Binding the strands of a Paenibacillus DUF1934 protein

How does a helical protein hold on to a surface made largely of β-strands, where aromatic and aliphatic side chains lie among hydroxyls, amides and charges? Covering the oily groups releases water, but any polar group covered along with them needs a new partner. That was the problem posed by this site on a DUF1934 domain-containing protein from Paenibacillus.

The target had this sequence: MTESNEVHLTLHSDQNGESVTTHFNGQAFQKGSSIYIRYTETPESTQQEVRTTVRISKDEIKIMRHGGVEAEQSFRQGEQLTGFYRSPFTRFGLITHTSLIHNELNGYMGKITWEYDLYVHEQLNGTFKVSLDIQAAQSPTSDRPKA

The starting design was a minibinder of 94 residues: SYSPDMRRRLRYHLDNAEKAVKIIGQAGGEDAEAVERAFRKVRRRAERGDDPEEVARDVDAAIKAAFKFLIGPYSDQGLEAIVYLLMVKITLLE

Predicted complex (target, then binder):
Amino acid sequence: MTESNEVHLTLHSDQNGESVTTHFNGQAFQKGSSIYIRYTETPESTQQEVRTTVRISKDEIKIMRHGGVEAEQSFRQGEQLTGFYRSPFTRFGLITHTSLIHNELNGYMGKITWEYDLYVHEQLNGTFKVSLDIQAAQSPTSDRPKA
Amino acid sequence: SYSPDMRRRLRYHLDNAEKAVKIIGQAGGEDAEAVERAFRKVRRRAERGDDPEEVARDVDAAIKAAFKFLIGPYSDQGLEAIVYLLMVKITLLE
Repeated sequence: MTESNEVHLTLHSDQNGESVTTHFNGQAFQKGSSIYIRYTETPESTQQEVRTTVRISKDEIKIMRHGGVEAEQSFRQGEQLTGFYRSPFTRFGLITHTSLIHNELNGYMGKITWEYDLYVHEQLNGTFKVSLDIQAAQSPTSDRPKA
Repeated sequence: SYSPDMRRRLRYHLDNAEKAVKIIGQAGGEDAEAVERAFRKVRRRAERGDDPEEVARDVDAAIKAAFKFLIGPYSDQGLEAIVYLLMVKITLLE
């Protein structure tokens, strides 16, 4: 049974000691040995939805974005992988080198953390530490997080 | 030392970078203001025809400021600003 479950997502990103925490309401499900998380964002700049799917498998995290932008990034511990970003006006490659994936998920609940370097035009453009926390949504307020 | 062709290409890339920077500016706060200040300096110096290597260092500073926006709700604009600023730098140093 592959029913999707409503979840609250907390995405914490750190770059050089500076951090951003973002909250999403989304869906999670397990299909085979992979966990899929889906959420939607609407960037203020375009007011066009971007639908994000995060696939978590044994050795890989893959982030796929569709809609207002198209993008793909993959992370495997110890590997340098090519991705892309495409908007209506620009298209370019991204390279990620992942140093660490720490998976503390039980099913699709819990926390996964990874660290990577981002390269654009073969220049190191940042070092990031990211964690995704996935928790069950509360029924009456499933479309926003609770304090 | 800026040729007419260089000026046309710089204007194109600066105009596109500015679109992303203006949206970043709507976020407000010190980080957004830093991106806007750094970009305005680049544009002003490029339009004046200042030394390309000096302006390229100012471009690097603007790119660095925009890196703060590679995480969070303006991440697409951060990335677009960086790409066009890299094109400005490439154009300056050709």

Every structure and every effect on binding described here came from computation, with no experiment behind it. The binder met the target mainly through helix 4, the end of helix 3 and the loop between them. Each trial made one substitution in the best design so far, which I will call the parent.

The first trial, D76→I in helix 4, was predicted to destabilize the complex severely. The aspartate had formed a salt bridge with target R65 and rested against target Y85. With isoleucine, the binder could no longer be placed reliably on the target. A branched hydrocarbon offers nothing to an arginine's charge, so the missing ion pair was a likely cause.

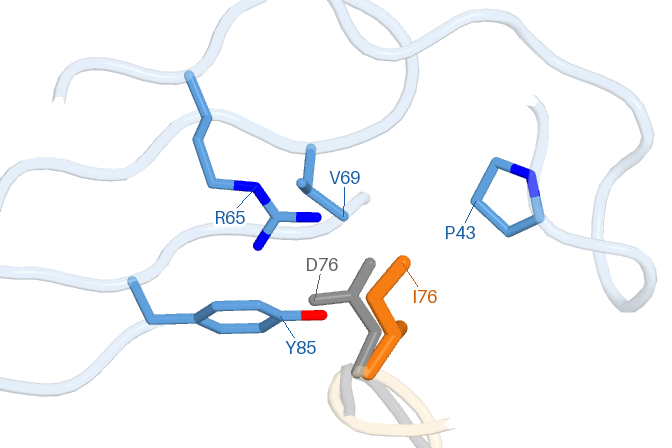
D76→I is laid onto the parent's pose near target R65, V69 and Y85, with the old side chain gray, the new one orange and target residues blue. The close-ups each come from a single predicted structure, whose polar contacts are dashed; the text follows the consensus of the predictions, so the two can differ.

In the loop before helix 4, L70→E also brought a large predicted destabilization. The leucine had lain against the ring of target F128, and the glutamate variant had no dependable binding geometry. Presumably a carboxylate was too costly to strip of water beside that nonpolar ring.

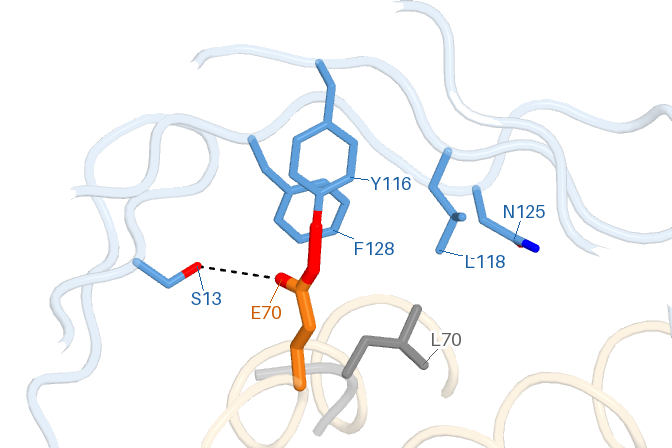
L70→E is shown with target S13, Y116, L118, N125 and F128.

Further along the loop, Y74→Q left the predicted stability about where it was. Neither side chain kept a lasting contact with the target, which may be why the ring was dispensable. Binder Y84 picked up a hydrogen bond to target T90, but the starting design remained the parent.

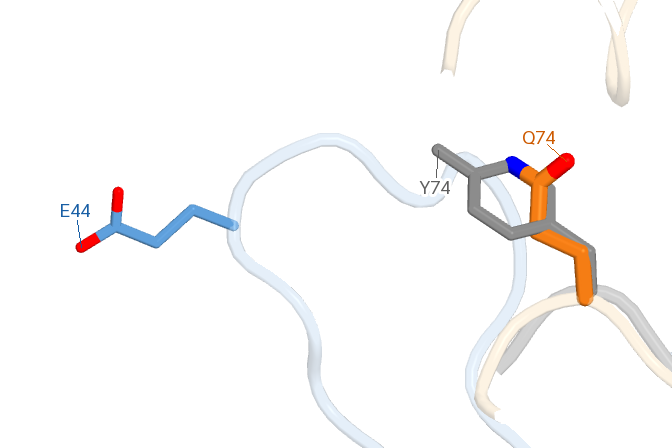
Y74→Q appears beside target E44.

Another loop substitution, I71→S, was predicted neither to stabilize nor to destabilize the complex, and was not kept. Isoleucine had nestled among target S13, S19, V20 and F128, whereas serine made a hydrogen bond to S13. Elsewhere, a backbone hydrogen bond linked binder F67 to target Q15, and binder E80 and Y84 engaged target T90. These gains may have offset the lost packing.

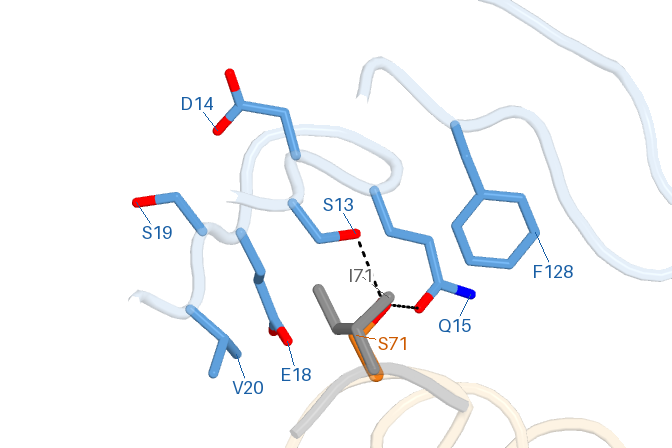
I71→S is seen among target S13, Q15, S19, V20 and F128.

With L79→F, in helix 4, the predicted stability hardly moved. Leucine had touched target Y85 and F92, and phenylalanine extended that reach to L94, L118 and V120. The binder shifted, gaining contacts with target T90 and V120 while its L86 parted from target H121. A longer list of contacts did not amount to a better design, and the parent stood.

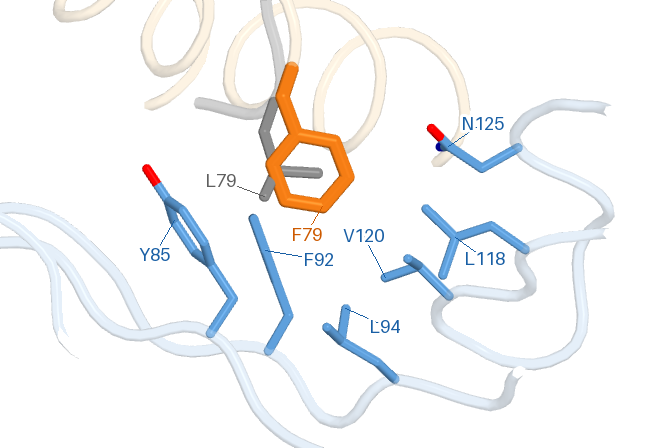
L79→F is drawn with target Y85, F92, L94, L118 and V120.

The substitution A61→E, in helix 3, was neutral for predicted binding and was set aside. Neither residue had a persistent partner on the target, so the added charge probably lay too far from the interface to matter.

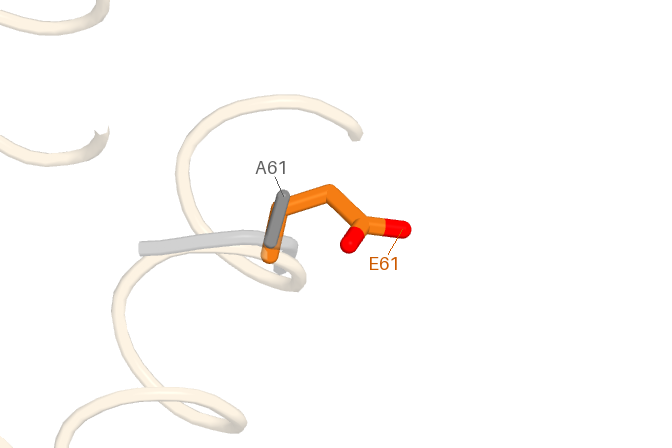
A61→E is shown with no target residue near enough to be drawn.

Back in helix 4, E80→G was predicted to destabilize the complex greatly. The glutamate had leaned on target Y85 and formed a hydrogen bond with it, and without that side chain no trustworthy arrangement of the two proteins emerged. Glycine also tends to loosen a helix, and this trial could not separate that cost from the lost contacts.

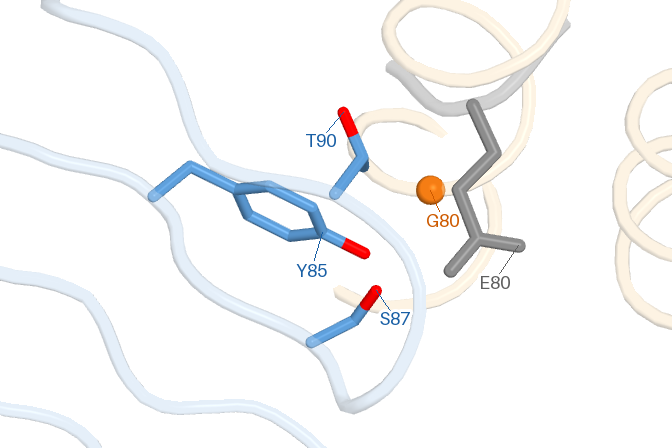
E80→G appears with target Y85, S87 and T90.

Next came D76→M, for which the predicted destabilization was again severe. The salt bridge to target R65 and the contact with Y85 gave way to an uncertain placement of the whole binder. Methionine is flexible and sits comfortably in helices, so its result, taken with that of isoleucine, pointed to the missing charge more than to side-chain shape.

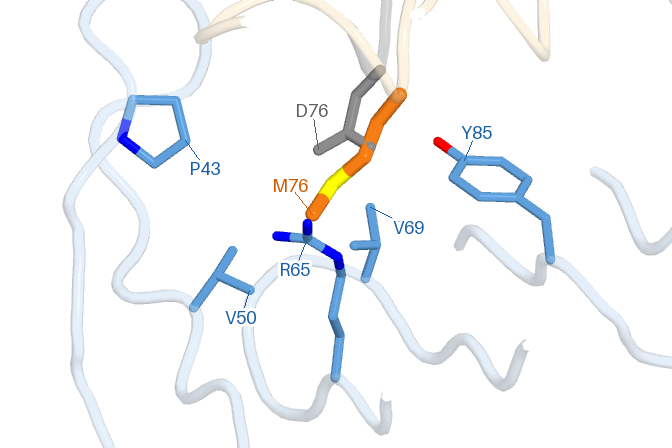
D76→M is shown near target P43, V50, R65, V69 and Y85.

Near the end of helix 3, F67→R was predicted to stabilize the complex strongly. Phenylalanine had simply rested on target N125. Arginine kept that contact and added hydrogen bonds to N125 and to the backbone of target L124 and N125, while a backbone hydrogen bond joined it to target Q15. This part of the target offered polar groups that a phenyl ring could not satisfy, and a long side chain tipped with hydrogen-bond donors apparently suited them. This variant became the parent.

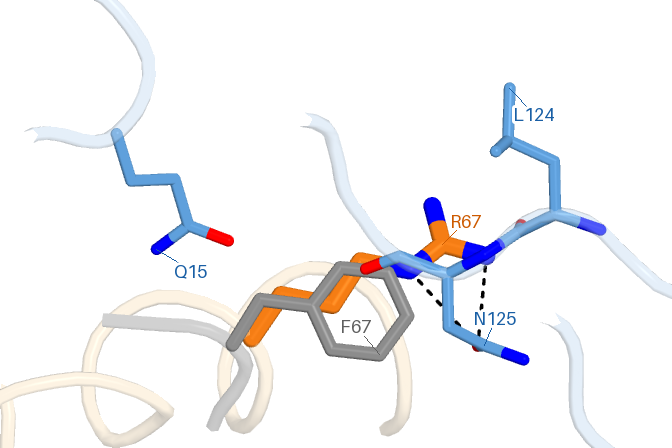
F67→R is seen with target Q15, L124 and N125.

On that background, V83→A in helix 4 gave a further predicted stabilization and was carried forward. Alanine still touched target F92, as valine had, and a backbone hydrogen bond to target H121 appeared. The new bond may have helped, as may the removal of a β-branched residue, since such side chains fit helices relatively poorly.

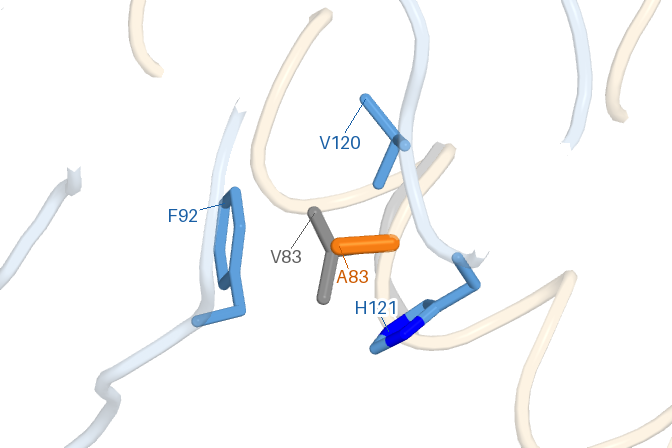
V83→A is drawn beside target F92, V120 and H121.

One helical turn away, L79→W was predicted to destabilize the complex sharply. In this parent, leucine lay against target Y85, F92 and L94. Tryptophan kept Y85 and L94 and reached target Q73 and L118, but gave up F92. Binder R67 lost its hydrogen bonds with target Q15 and L124, though it gained packing on Q15 and a bond to the N125 backbone, and binder I71 left Q15. Phenylalanine had been tolerated in the earlier parent, so the larger indole may have exceeded the room available.

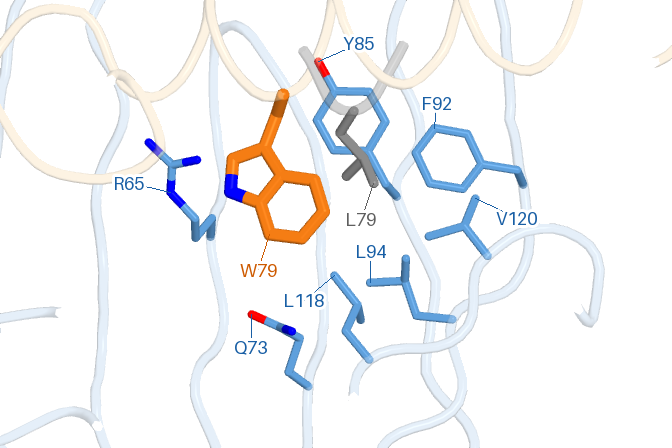
L79→W appears among target Q73, Y85, F92, L94 and L118.

A large predicted destabilization also followed R67→N. Asparagine formed hydrogen bonds to target Q15 and N125 and touched Q15 and F128, but lacked arginine's bond to the backbone of target L124. The binder moved: its I71 exchanged target Q15, S19 and F128 for L11, its K64 paired with target E18, and its Y74 met target E44. Polarity alone seemed insufficient at position 67, where arginine's reach probably mattered too.

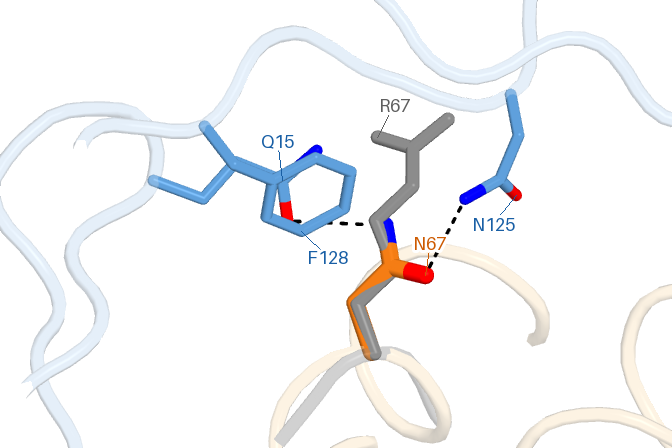
R67→N is shown with target Q15, N125 and F128, with the parent laid onto the new pose.

Toward the far end of helix 4, K89→N made no appreciable difference to predicted stability. Lysine had only grazed target Q123, and asparagine held no regular contact. There was apparently little to lose here, and the parent kept its lysine.

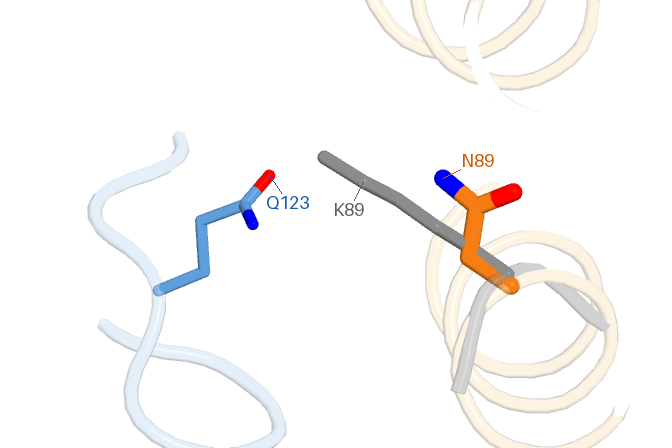
K89→N is seen near target Q123.

The substitution A83→W was predicted to leave the complex about as stable as before. Tryptophan spread over target F92, V120 and H121, but alanine's backbone hydrogen bond to H121 disappeared, as did the contact between binder L86 and that histidine. Broader packing may have balanced those losses, which suggested that alanine's advantage over valine was not simply a matter of space. Alanine stayed.

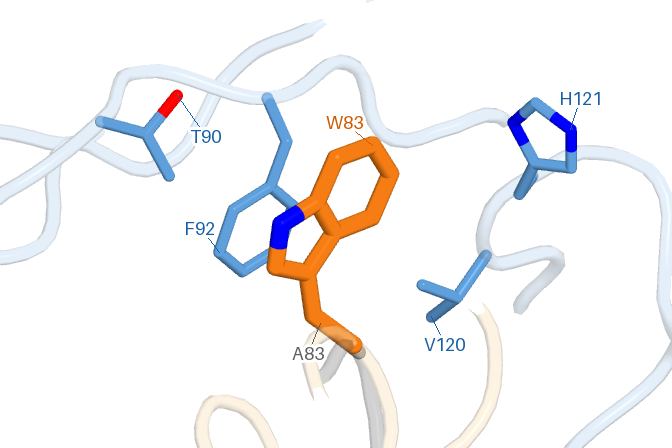
A83→W is drawn with target T90, F92, V120 and H121.

Nor did M87→R, also in helix 4, alter the predicted stability much. Methionine had rested on target H121, and arginine preserved that contact while adding hydrogen bonds to H121 and the backbone of target R91. The contacts did not explain why these bonds brought no gain, and the substitution was not adopted.

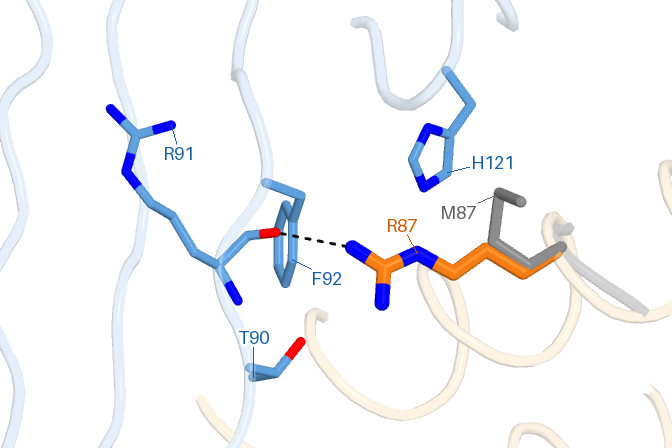
M87→R appears alongside target T90, R91, F92 and H121.

In the same helix, Y84→E was predicted to stabilize the complex, and it passed into the parent. Like tyrosine, glutamate touched target T90 and formed a hydrogen bond with it. The visible difference lay a turn away, where binder E80 gained a hydrogen bond to target S87. Replacing the bulky ring may have let the helix settle better against these hydroxyl-bearing residues.

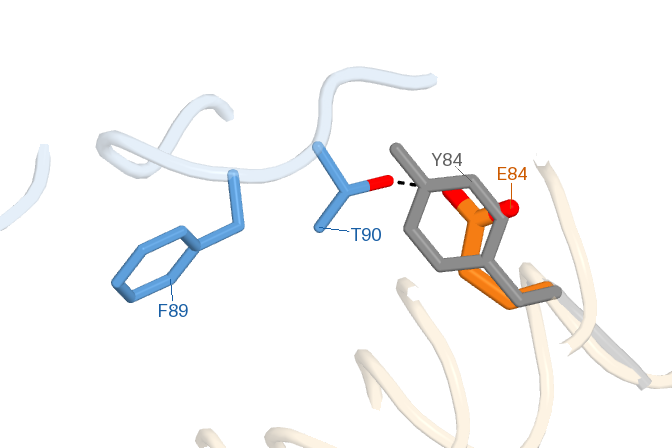
Y84→E is shown next to target F89 and T90.

When D76→V was made in this parent, the prediction was a clear destabilization. The salt bridge to target R65 vanished, and valine only brushed target V69 and Y85. Binder N16 and E80 gained contact with target F89, and binder Q77 bonded to target S45, while binder E84 lost its packing on target T90. The new contacts apparently could not replace the ion pair, and aspartate was retained.

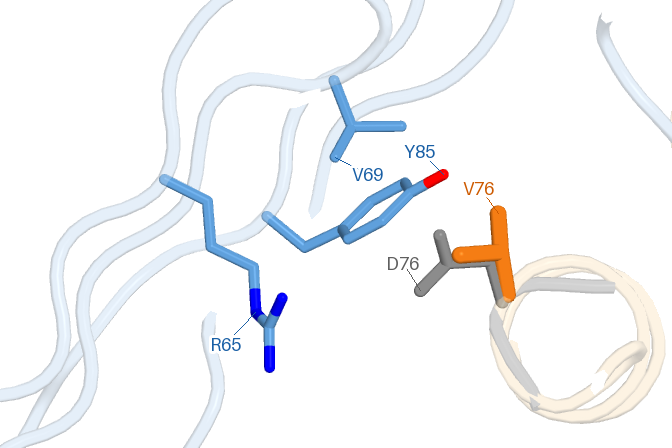
D76→V is seen with target R65, V69 and Y85.

Predicted stability was essentially unchanged by L86→I in helix 4. Both isomers lay against target V120, H121 and Q123, suggesting that this patch cared little about where the side chain branched. Leucine remained in place.

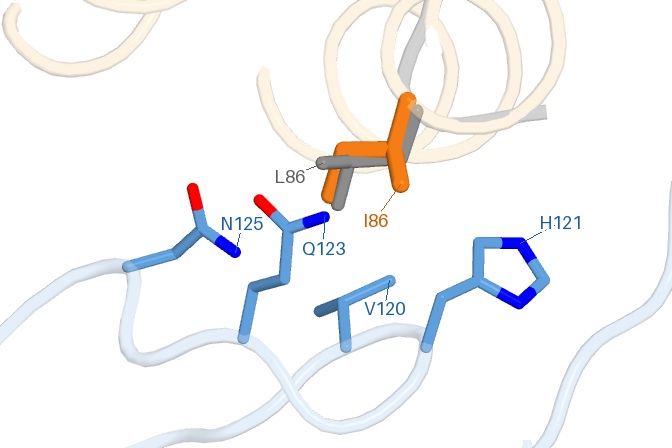
L86→I is drawn among target V120, H121, Q123 and N125.

The best design overall therefore carried F67→R, V83→A and Y84→E, and was predicted to form a far more stable complex than the starting design, with a confidently modelled interface.

Its sequence was: SYSPDMRRRLRYHLDNAEKAVKIIGQAGGEDAEAVERAFRKVRRRAERGDDPEEVARDVDAAIKAARKFLIGPYSDQGLEAIAELLMVKITLLE

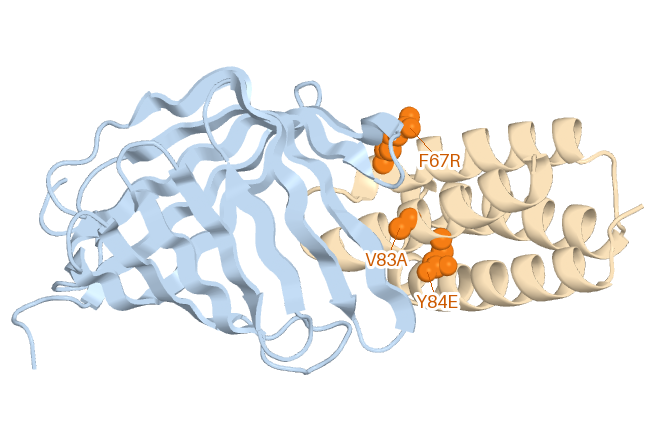
The whole final complex is shown with the target pale blue, the binder pale orange and the side chains that differ from the start as orange spheres.

So what did this target want from a binder? The predictions favored nonpolar contacts with its aromatic residues, supported by well-placed polar partners. On the polar side, that meant an arginine at binder position 67 to reach target L124 and N125, an aspartate at 76 to pair with target R65, and glutamates at 80 and 84 to meet the hydroxyls of target Y85, S87 and T90. On the nonpolar side, it meant leucine at binder position 70 against target F128, and leucine or phenylalanine at 79 against target Y85 and F92. At binder position 83, alanine was preferred to valine, and tryptophan did about as well as alanine.

The predictions were indifferent to the substitutions tried at binder positions 61, 71, 74, 86, 87 and 89, even though several of these touched the target. They argued against a hydrophobic residue at 76, a carboxylate at 70, glycine at 80, a ring as large as tryptophan's at 79, and a short amide or a phenyl ring at 67. Extra contacts alone were a poor guide, and the favored designs were those that matched each side chain's chemistry and reach to the target groups in front of it.